Biochemist: What surface does this 74-residue minibinder cover? Its target is a DsbD N-terminal domain-containing thiol:disulfide interchange protein from a Gemmatimonadota bacterium.

Target: MRLIAALLLVATAACQGPGGRAGGAGRAPLVVFEAGPPLRLMAAPGVRINARLKPALELDGGMVLRFDSPYLTADSAYFAAPPTAALPSGPRRGTLRVSVCPSGERLCRSLEMTVAW

Starting binder: GPEFEVEAIDPDGTKLFALAASEADLATAFRLLRWVIRIRDREEGRRLVYRVFIRRASTGELVREFEMDADSLQ

In silico complex, binder last:
């Protein structure tokens, strides 16, 4: 009774279809979130983090932590060292938003991650 | 949203998080984690072994658990 159920499937275009473009950049992980003291964002090799749009972690309680570093590239557009934020004493869950700028691409992209520690 | 959440925890409780959009992206996530682990080993002055947990983002189901260090062949 239990084995017959499976065969009939639908081609789901869910399949994503389309998008798939150009360097599939949206699929590869580009940033690691380090949940230690301090909180720290580490971009993949060849990826820069936009310093003019500081990364933000919105905690479940509504507090927003900003990530920063005094070490910037010469044009002040990107962090030259991983940006950090102080470890919060409250909720340890939230949504991280960061603008990442892969080398070889003309545009930065917004990345959103739910994190919990 | 991503299909998998990847969490790595060092012996002192420091956690690293990465996402993988699909199963095909897990190898890239492991390579990125290993690269970060190498940086952290250098900062700590010693080799750290991380416990790695892979969870399905939609359900929280633990899919896999293993250990990783800077030299792992993942």
């Amino acid at each position: 009774m239990r084995l017959i159920a499976a065969l009939l499937l639908v081609a789901t275009a869910a399949c994503q279809g389309p998008g798939g473009r150009a360097g599939g950049a949206g699929r590869a992980p580009l940033v690691v979130f380090e949940a230690g003291p301090p909180l720290r964002l580490m971009a993949a090799p060849g990826v820069r983090i936009n310093a003019r749009l500081k990364p933000a972690l919105e905690l479940d309680g509504g507090m927003v932590l900003r990530f920063d570093s005094p070490y910037l590239t010469a044009d002040s557009a990107y962090f030259a060292a991983p940006p950090t934020a102080a470890l919060p004493s409250g909720p340890r869950r939230g949504t991280l938003r960061v603008s990442v700028c892969p080398s070889g691409e003309r545009l930065c992209r917004s990345l959103e991650m739910t994190v919990a520690w | 949203g991503p299909e998998f959440e990847v969490e790595a925890i060092d012996p002192d409780g420091t956690k690293l998080f990465a996402l993988a959009a699909s199963e095909a992206d897990l190898a890239t996530a492991f390579r990125l984690l290993r690269w970060v682990i190498r940086i952290r080993d250098r900062e700590e002055g010693r080799r750290l072994v991380y416990r790695v947990f892979i969870r399905r983002a939609s359900t929280g189901e633990l899919v896999r658990e293993f250990e990783m260090d800077a030299d792992s062949l993942q």

Structural biologist: Mainly a strand and the residues beside it. The binder's second strand forms backbone hydrogen bonds with target Phe33 and Ala35, while its helix covers target Pro29, Val32, Met42 and Pro45. All structures and outcomes here come from computed models, not measurements.

Biochemist: Take the starting binder as the baseline. Its helix residue Thr28 rests on target Pro29. Would glutamate in place of Thr28 change binding?

Structural biologist: Yes, predicted binding strengthens, and this mutant becomes the baseline. Glu28 still touches Pro29, so the contacts don't explain the gain.

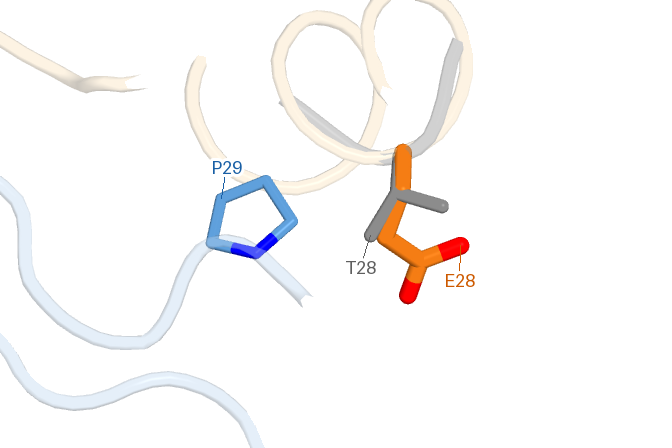
Glutamate in place of Thr28 beside target Pro29, with the old side chain gray, the new orange and target residues blue. Here and below, any dashes link polar atoms that lie close in one sampled model; only those that persist from model to model count as bonds in the text.

Biochemist: Binder Phe17 pairs with target Phe33 and touches Ala116 and Trp117; Leu32 contacts target Pro29, Val31, Val32 and Ala44. What happens to affinity with arginine in place of Phe17 and tryptophan in place of Leu32?

Structural biologist: Predicted affinity falls sharply, and no reliable complex emerges. Either charge or bulk could disrupt these nonpolar contacts.

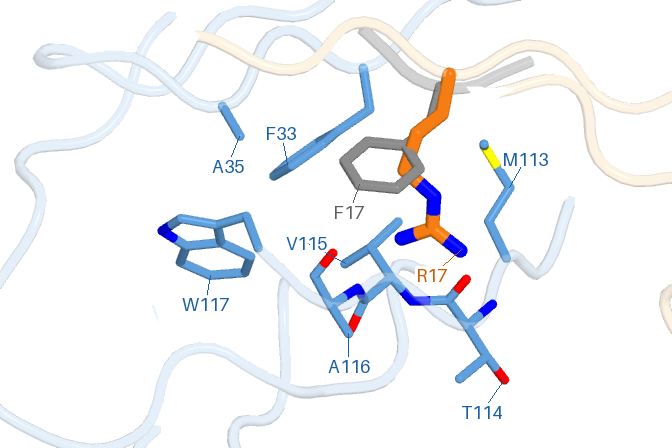
Arginine in place of Phe17, near target Phe33, Ala116 and Trp117.

Biochemist: Binder Glu43, on the helix, forms a salt bridge with target Arg40. Say we put glutamine in place of Glu43: gain, loss or no real change?

Structural biologist: A large predicted loss, with no dependable pose. Glutamine is similar in size but neutral, suggesting the charge matters.

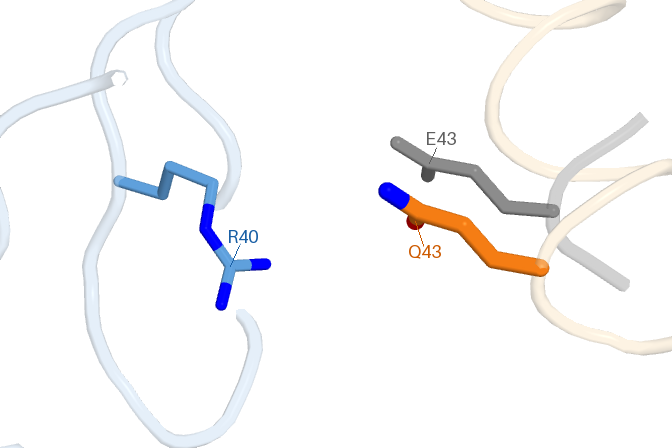
Glutamine in place of Glu43, by target Arg40.

Biochemist: Binder Ala21, in a loop, touches target Arg27. Is glutamate in place of Ala21, with glutamine in place of Glu43, better, worse or the same?

Structural biologist: Much worse, by prediction. Glu21 touches Arg27, but Gln43 makes no lasting contact. The missing salt bridge probably suffices, since glutamine alone was so costly.

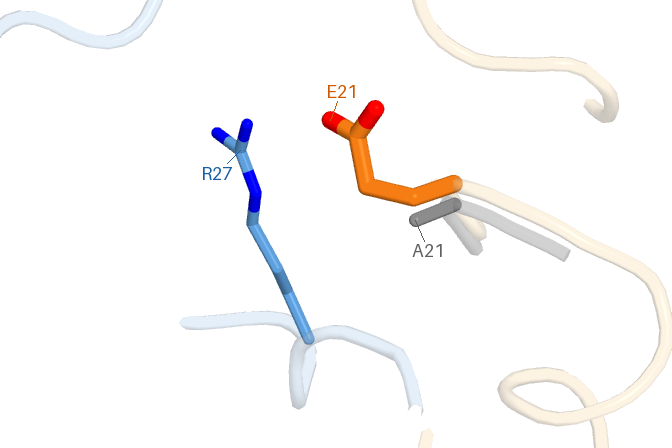
Glutamate in place of Ala21, by target Arg27.

Biochemist: Binder Leu16 and Leu33 both touch target Val32, and Leu16 also reaches Glu34. Does binding go down with tyrosine in place of Leu16 and phenylalanine in place of Leu33?

Structural biologist: No, it stays about level in the prediction, so the baseline stands. Both rings keep those contacts, and Tyr16 hydrogen-bonds to target Glu34. There seems to be room for them, but no net benefit.

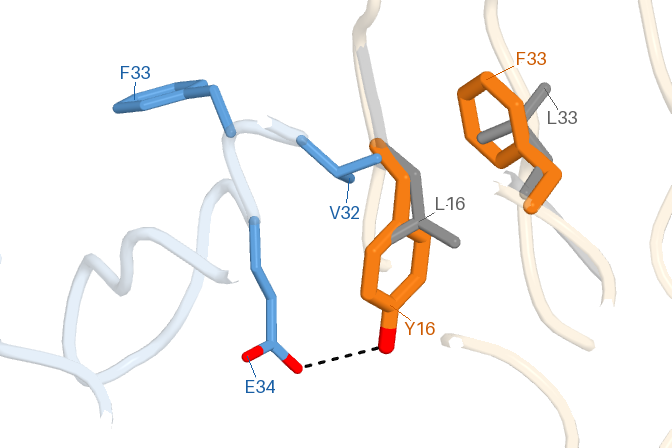
Tyrosine in place of Leu16 and phenylalanine in place of Leu33, near target Val32 and Glu34.

Biochemist: At those same strand and salt-bridge positions, is binding lost with phenylalanine in place of Leu16 and lysine in place of Glu43?

Structural biologist: Yes, predicted binding declines steeply, leaving no trustworthy pose. Position 16 has already accepted a ring, so I suspect the positive charge facing target Arg40.

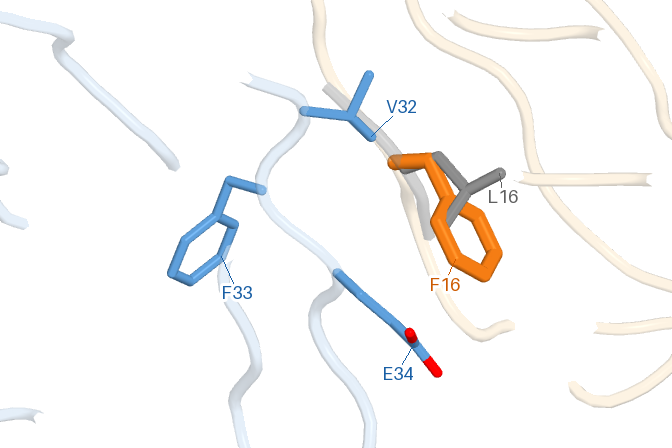
Phenylalanine in place of Leu16, near target Val32 and Glu34.

Biochemist: Binder Ala21 touches target Arg27, while Asp25 only grazes Arg27 and Pro29. Would phenylalanine in place of both Ala21 and Asp25 change binding?

Structural biologist: Yes, it is predicted to be far weaker, with no credible complex. The rings may crowd this corner, and an acid near the arginine disappears.

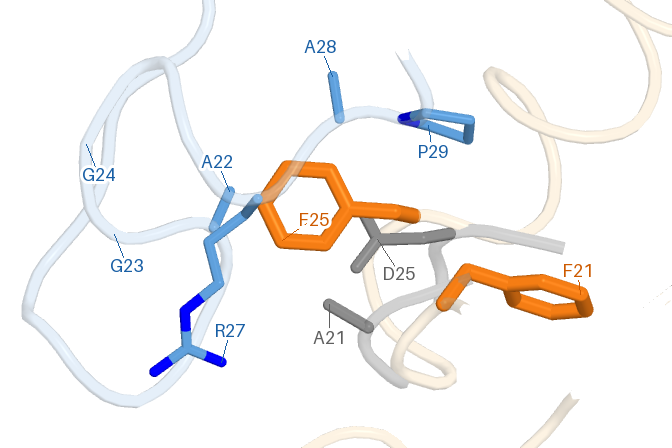
Phenylalanine in place of Ala21 and Asp25, near target Arg27 and Pro29.

Biochemist: Binder Val36 sits against target Val32 and Met42. What happens to affinity with proline in place of Val36?

Structural biologist: Computed affinity plunges, and the pose becomes uncertain. Proline lacks the backbone hydrogen a helix needs, so it probably distorts this binding helix.

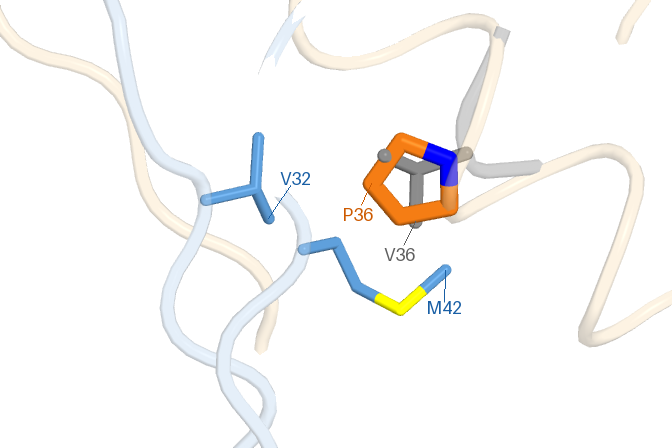
Proline in place of Val36, near target Val32 and Met42.

Biochemist: Say we put only tryptophan in place of Asp25, which brushes target Arg27 and Pro29. Gain, loss or no real change?

Structural biologist: A heavy predicted loss, without a convincing pose. Light contact evidently needn't mean spare room, though the lost charge could also matter.

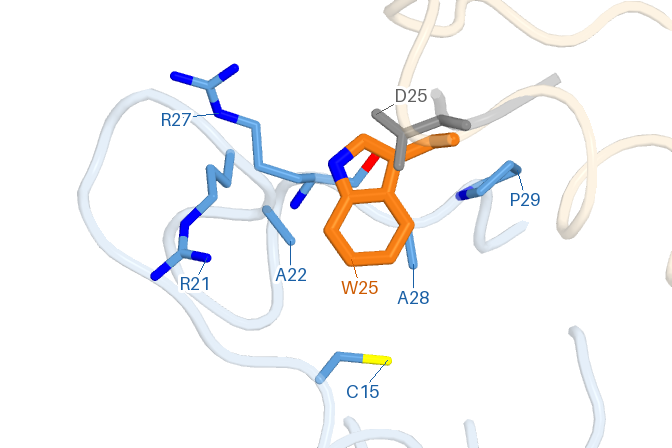
Tryptophan in place of Asp25, near target Arg27 and Pro29.

Biochemist: Is lysine in place of Glu43, target Arg40's partner, better, worse or the same on its own?

Structural biologist: Far worse in the model. The binder shifts, and Lys43 lies near target Arg40, turning attraction into likely repulsion. That could account for the earlier lysine double mutant too.

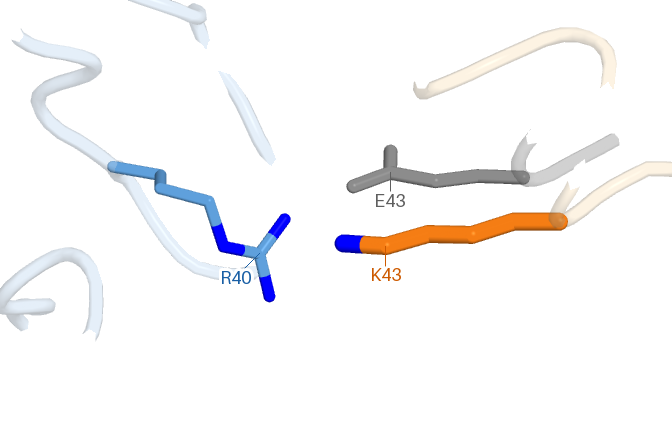
Lysine in place of Glu43, by target Arg40.

Biochemist: On the binder's helix, Trp35 covers target Pro45 and Ile39 meets Met42. Does binding go down with arginine in place of Trp35 and glutamate in place of Ile39?

Structural biologist: Yes, drastically in the prediction, with no reliable placement. Charges probably suit these nonpolar partners poorly, though I can't separate the mutations.

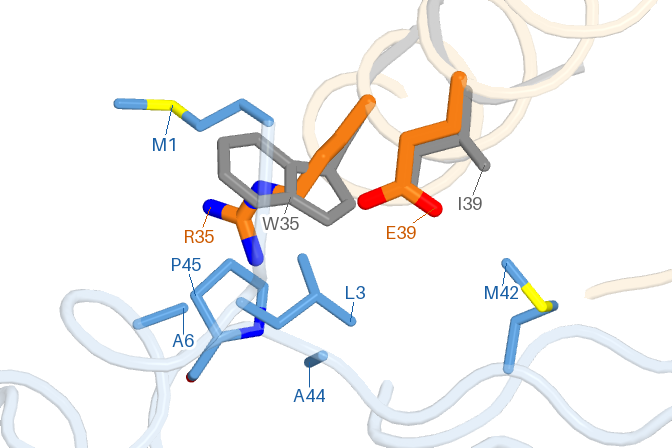
Arginine in place of Trp35 and glutamate in place of Ile39, near target Met42 and Pro45.

Biochemist: Is binding lost with just tyrosine in place of Ile39, against target Met42?

Structural biologist: Yes, predicted binding declines. Tyr39 touches target Pro82 instead, the pose shifts, and the binder's strand loses contacts with target Ala116 and Trp117. The ring may fit poorly against Met42.

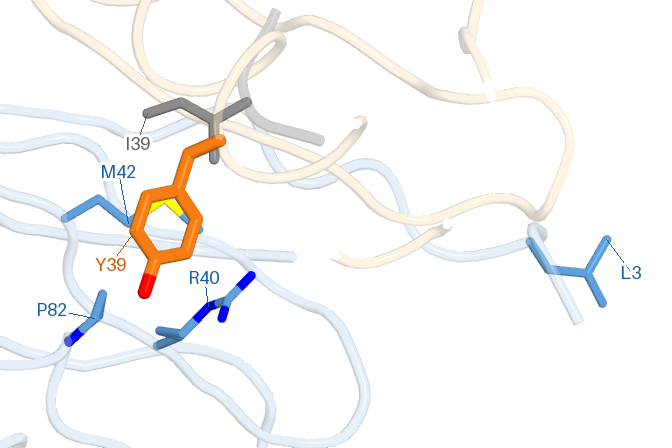
Tyrosine in place of Ile39, with target Met42 and Pro82.

Biochemist: Binder Glu7, on the first strand, has no stable target contact, whereas Phe17 lies against target Phe33, Ala116 and Trp117. Would tyrosine in place of Glu7 and alanine in place of Phe17 change binding?

Structural biologist: Yes, modelled binding is much weaker, with no dependable complex. Removing the ring's packing is the likelier cause, but it isn't isolated.

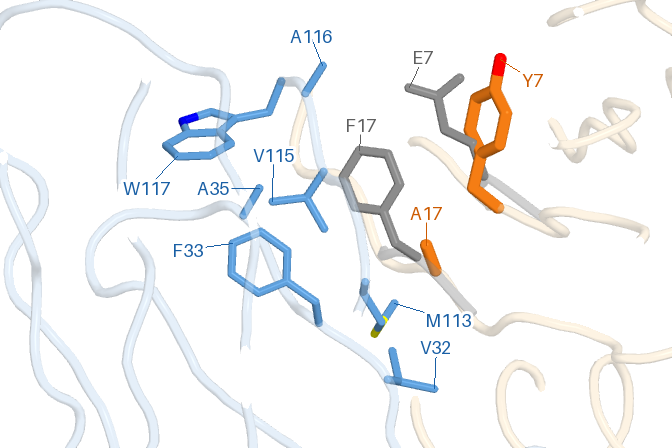
Tyrosine in place of Glu7 and alanine in place of Phe17, with target Phe33, Ala116 and Trp117.

Biochemist: Binder Asp25 skims target Arg27, and Glu43 pairs with target Arg40. What happens to affinity with alanine in place of Asp25 and serine in place of Glu43?

Structural biologist: Predicted affinity drops steeply, and no pose is convincing. Losing the salt bridge could explain it, so this says little about position 25.

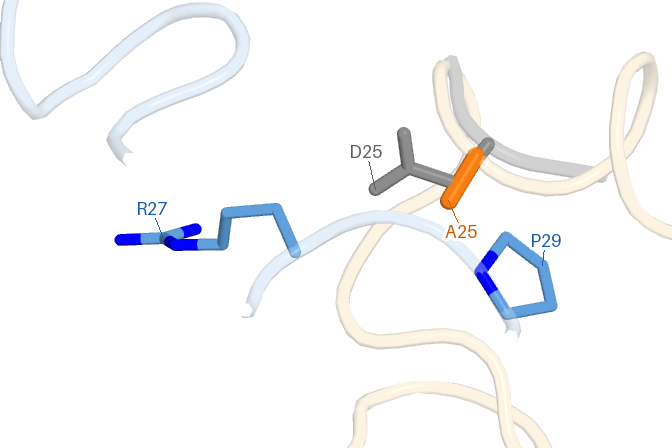
Alanine in place of Asp25, near target Arg27 and Pro29.

Biochemist: Binder Ala18, on the pairing strand, barely reaches target Val31, Val32 and Met113; Ala21 touches Arg27. Say we put valine in place of Ala18 and glutamate in place of Ala21. Gain, loss or no real change?

Structural biologist: A predicted gain, and both enter the baseline. The pose shifts, Val18 nestles against target Pro29 and Val32, and Glu21 forms a salt bridge with Arg27. Either could help; earlier, losing Glu43 may have masked Glu21's effect.

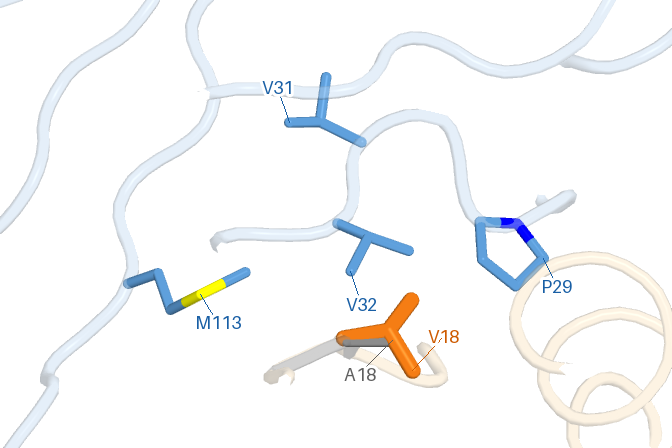
Valine in place of Ala18, near target Pro29 and Val32.

Biochemist: Binder Phe17's side chain now rests only on target Phe33, and Glu67, on the fourth strand, makes no lasting contact. Is methionine in place of Phe17, with aspartate in place of Glu67, better, worse or the same?

Structural biologist: Better, by prediction, and both join the baseline. In a shifted pose, Met17 keeps the backbone bond and packing with target Phe33 and adds Val115. Its flexibility may help, although Asp67, still without steady contact, could contribute indirectly.

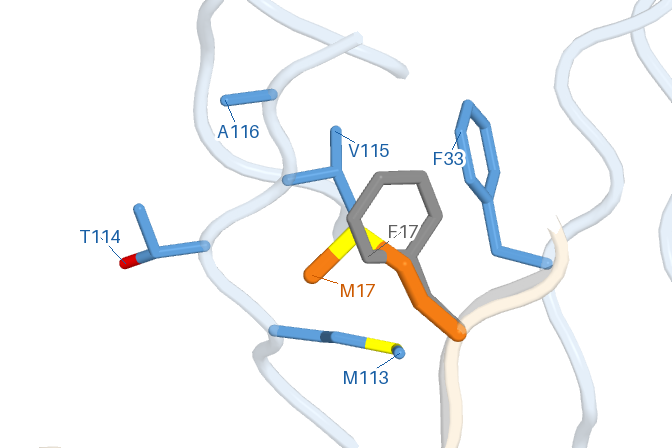
Methionine in place of Phe17, near target Phe33 and Val115.

Biochemist: Binder Ala24, on the helix, has no steady partner; Leu32 touches target Pro29, Val32 and Ala44. Does binding go down with glutamate in place of Ala24 and methionine in place of Leu32?

Structural biologist: Yes, it is predicted to go down. Met32 keeps those contacts and adds target Val31, while Glu24 finds no partner, so the contacts don't explain the loss.

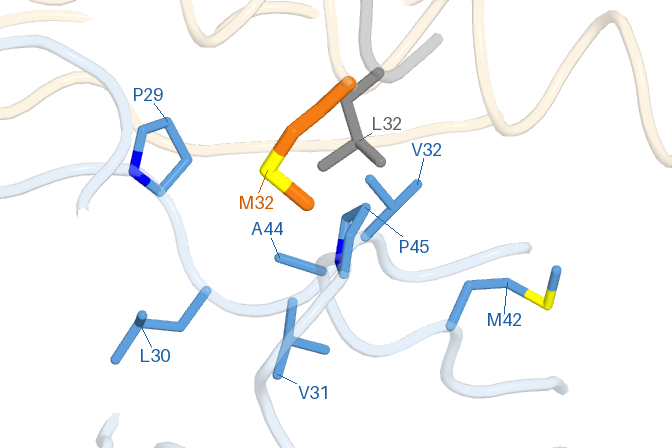
Methionine in place of Leu32, among target Pro29, Val31, Val32 and Ala44.

Biochemist: Binder Leu32 occupies that patch, and Leu33 now just grazes target Val32. Is binding lost with arginine in place of Leu32 and tyrosine in place of Leu33?

Structural biologist: Yes, predicted binding falls severely, with no credible pose. Position 33 accepted a ring before, so I suspect arginine's charge amid nonpolar residues.

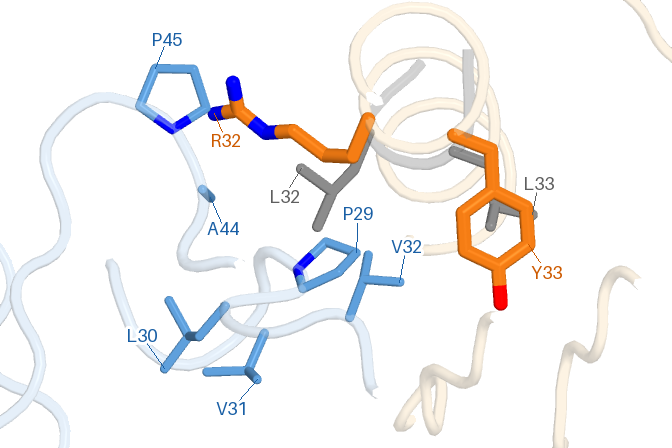
Arginine in place of Leu32 and tyrosine in place of Leu33, near target Pro29, Val32 and Ala44.

Biochemist: Binder Pro2, in a loop, lacks steady contact; Met17 touches target Phe33 and Val115. Would tyrosine in place of Pro2 and valine in place of Met17 change binding?

Structural biologist: No, predicted binding is essentially unchanged, and neither is kept. Val17 retains target Phe33 but loses Val115, while Tyr2 reaches Met113 and Glu21 regains a salt bridge with Arg27. These may offset each other.

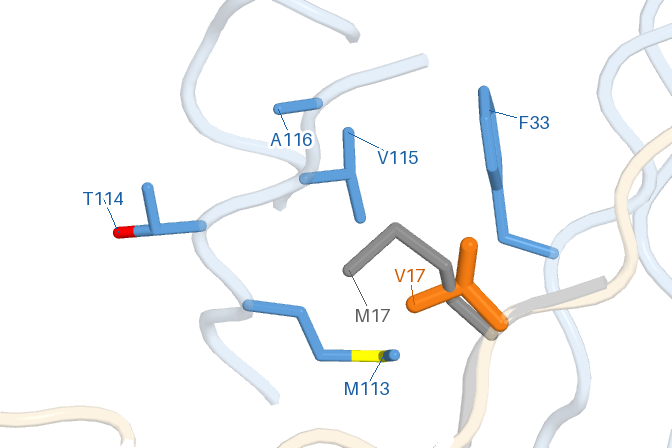
Valine in place of Met17, near target Phe33 and Val115.

Biochemist: Which design comes out best?

Structural biologist: The baseline carrying Met17, Val18, Glu21, Glu28 and Asp67, with a confidently modelled interface and far better predicted binding than the start.

Final binder: GPEFEVEAIDPDGTKLMVLAESEADLAEAFRLLRWVIRIRDREEGRRLVYRVFIRRASTGELVREFDMDADSLQ

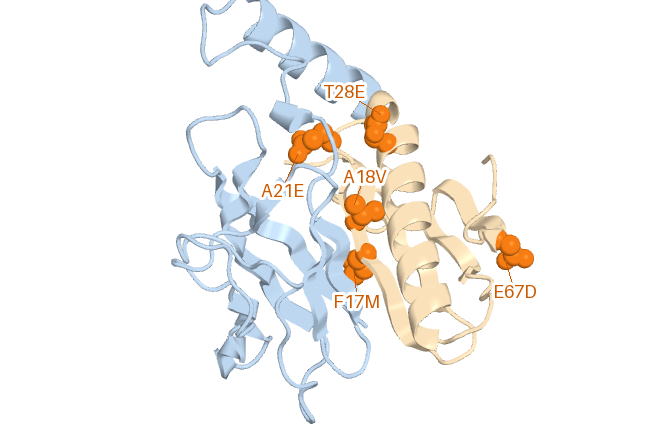
The final complex, with the target pale blue, the binder pale orange and side chains that differ from the start as orange spheres.

Biochemist: So what does this target want?

Structural biologist: The predictions favor a binder strand pairing with target Phe33 and Ala35, with a nonpolar side chain such as methionine at binder position 17 and valine at 18. On the helix, they favor nonpolar Leu32, Trp35, Val36 and Ile39 over the target's Pro29, Val32, Met42 and Pro45, plus glutamate at 28.

The clearest preference is binder Glu43 facing target Arg40; acids at 21 and 25 also appear suited to target Arg27. Avoid neutralizing or reversing Glu43, proline at 36, large rings at 25 or 39 and, less certainly, charges on the nonpolar contact face.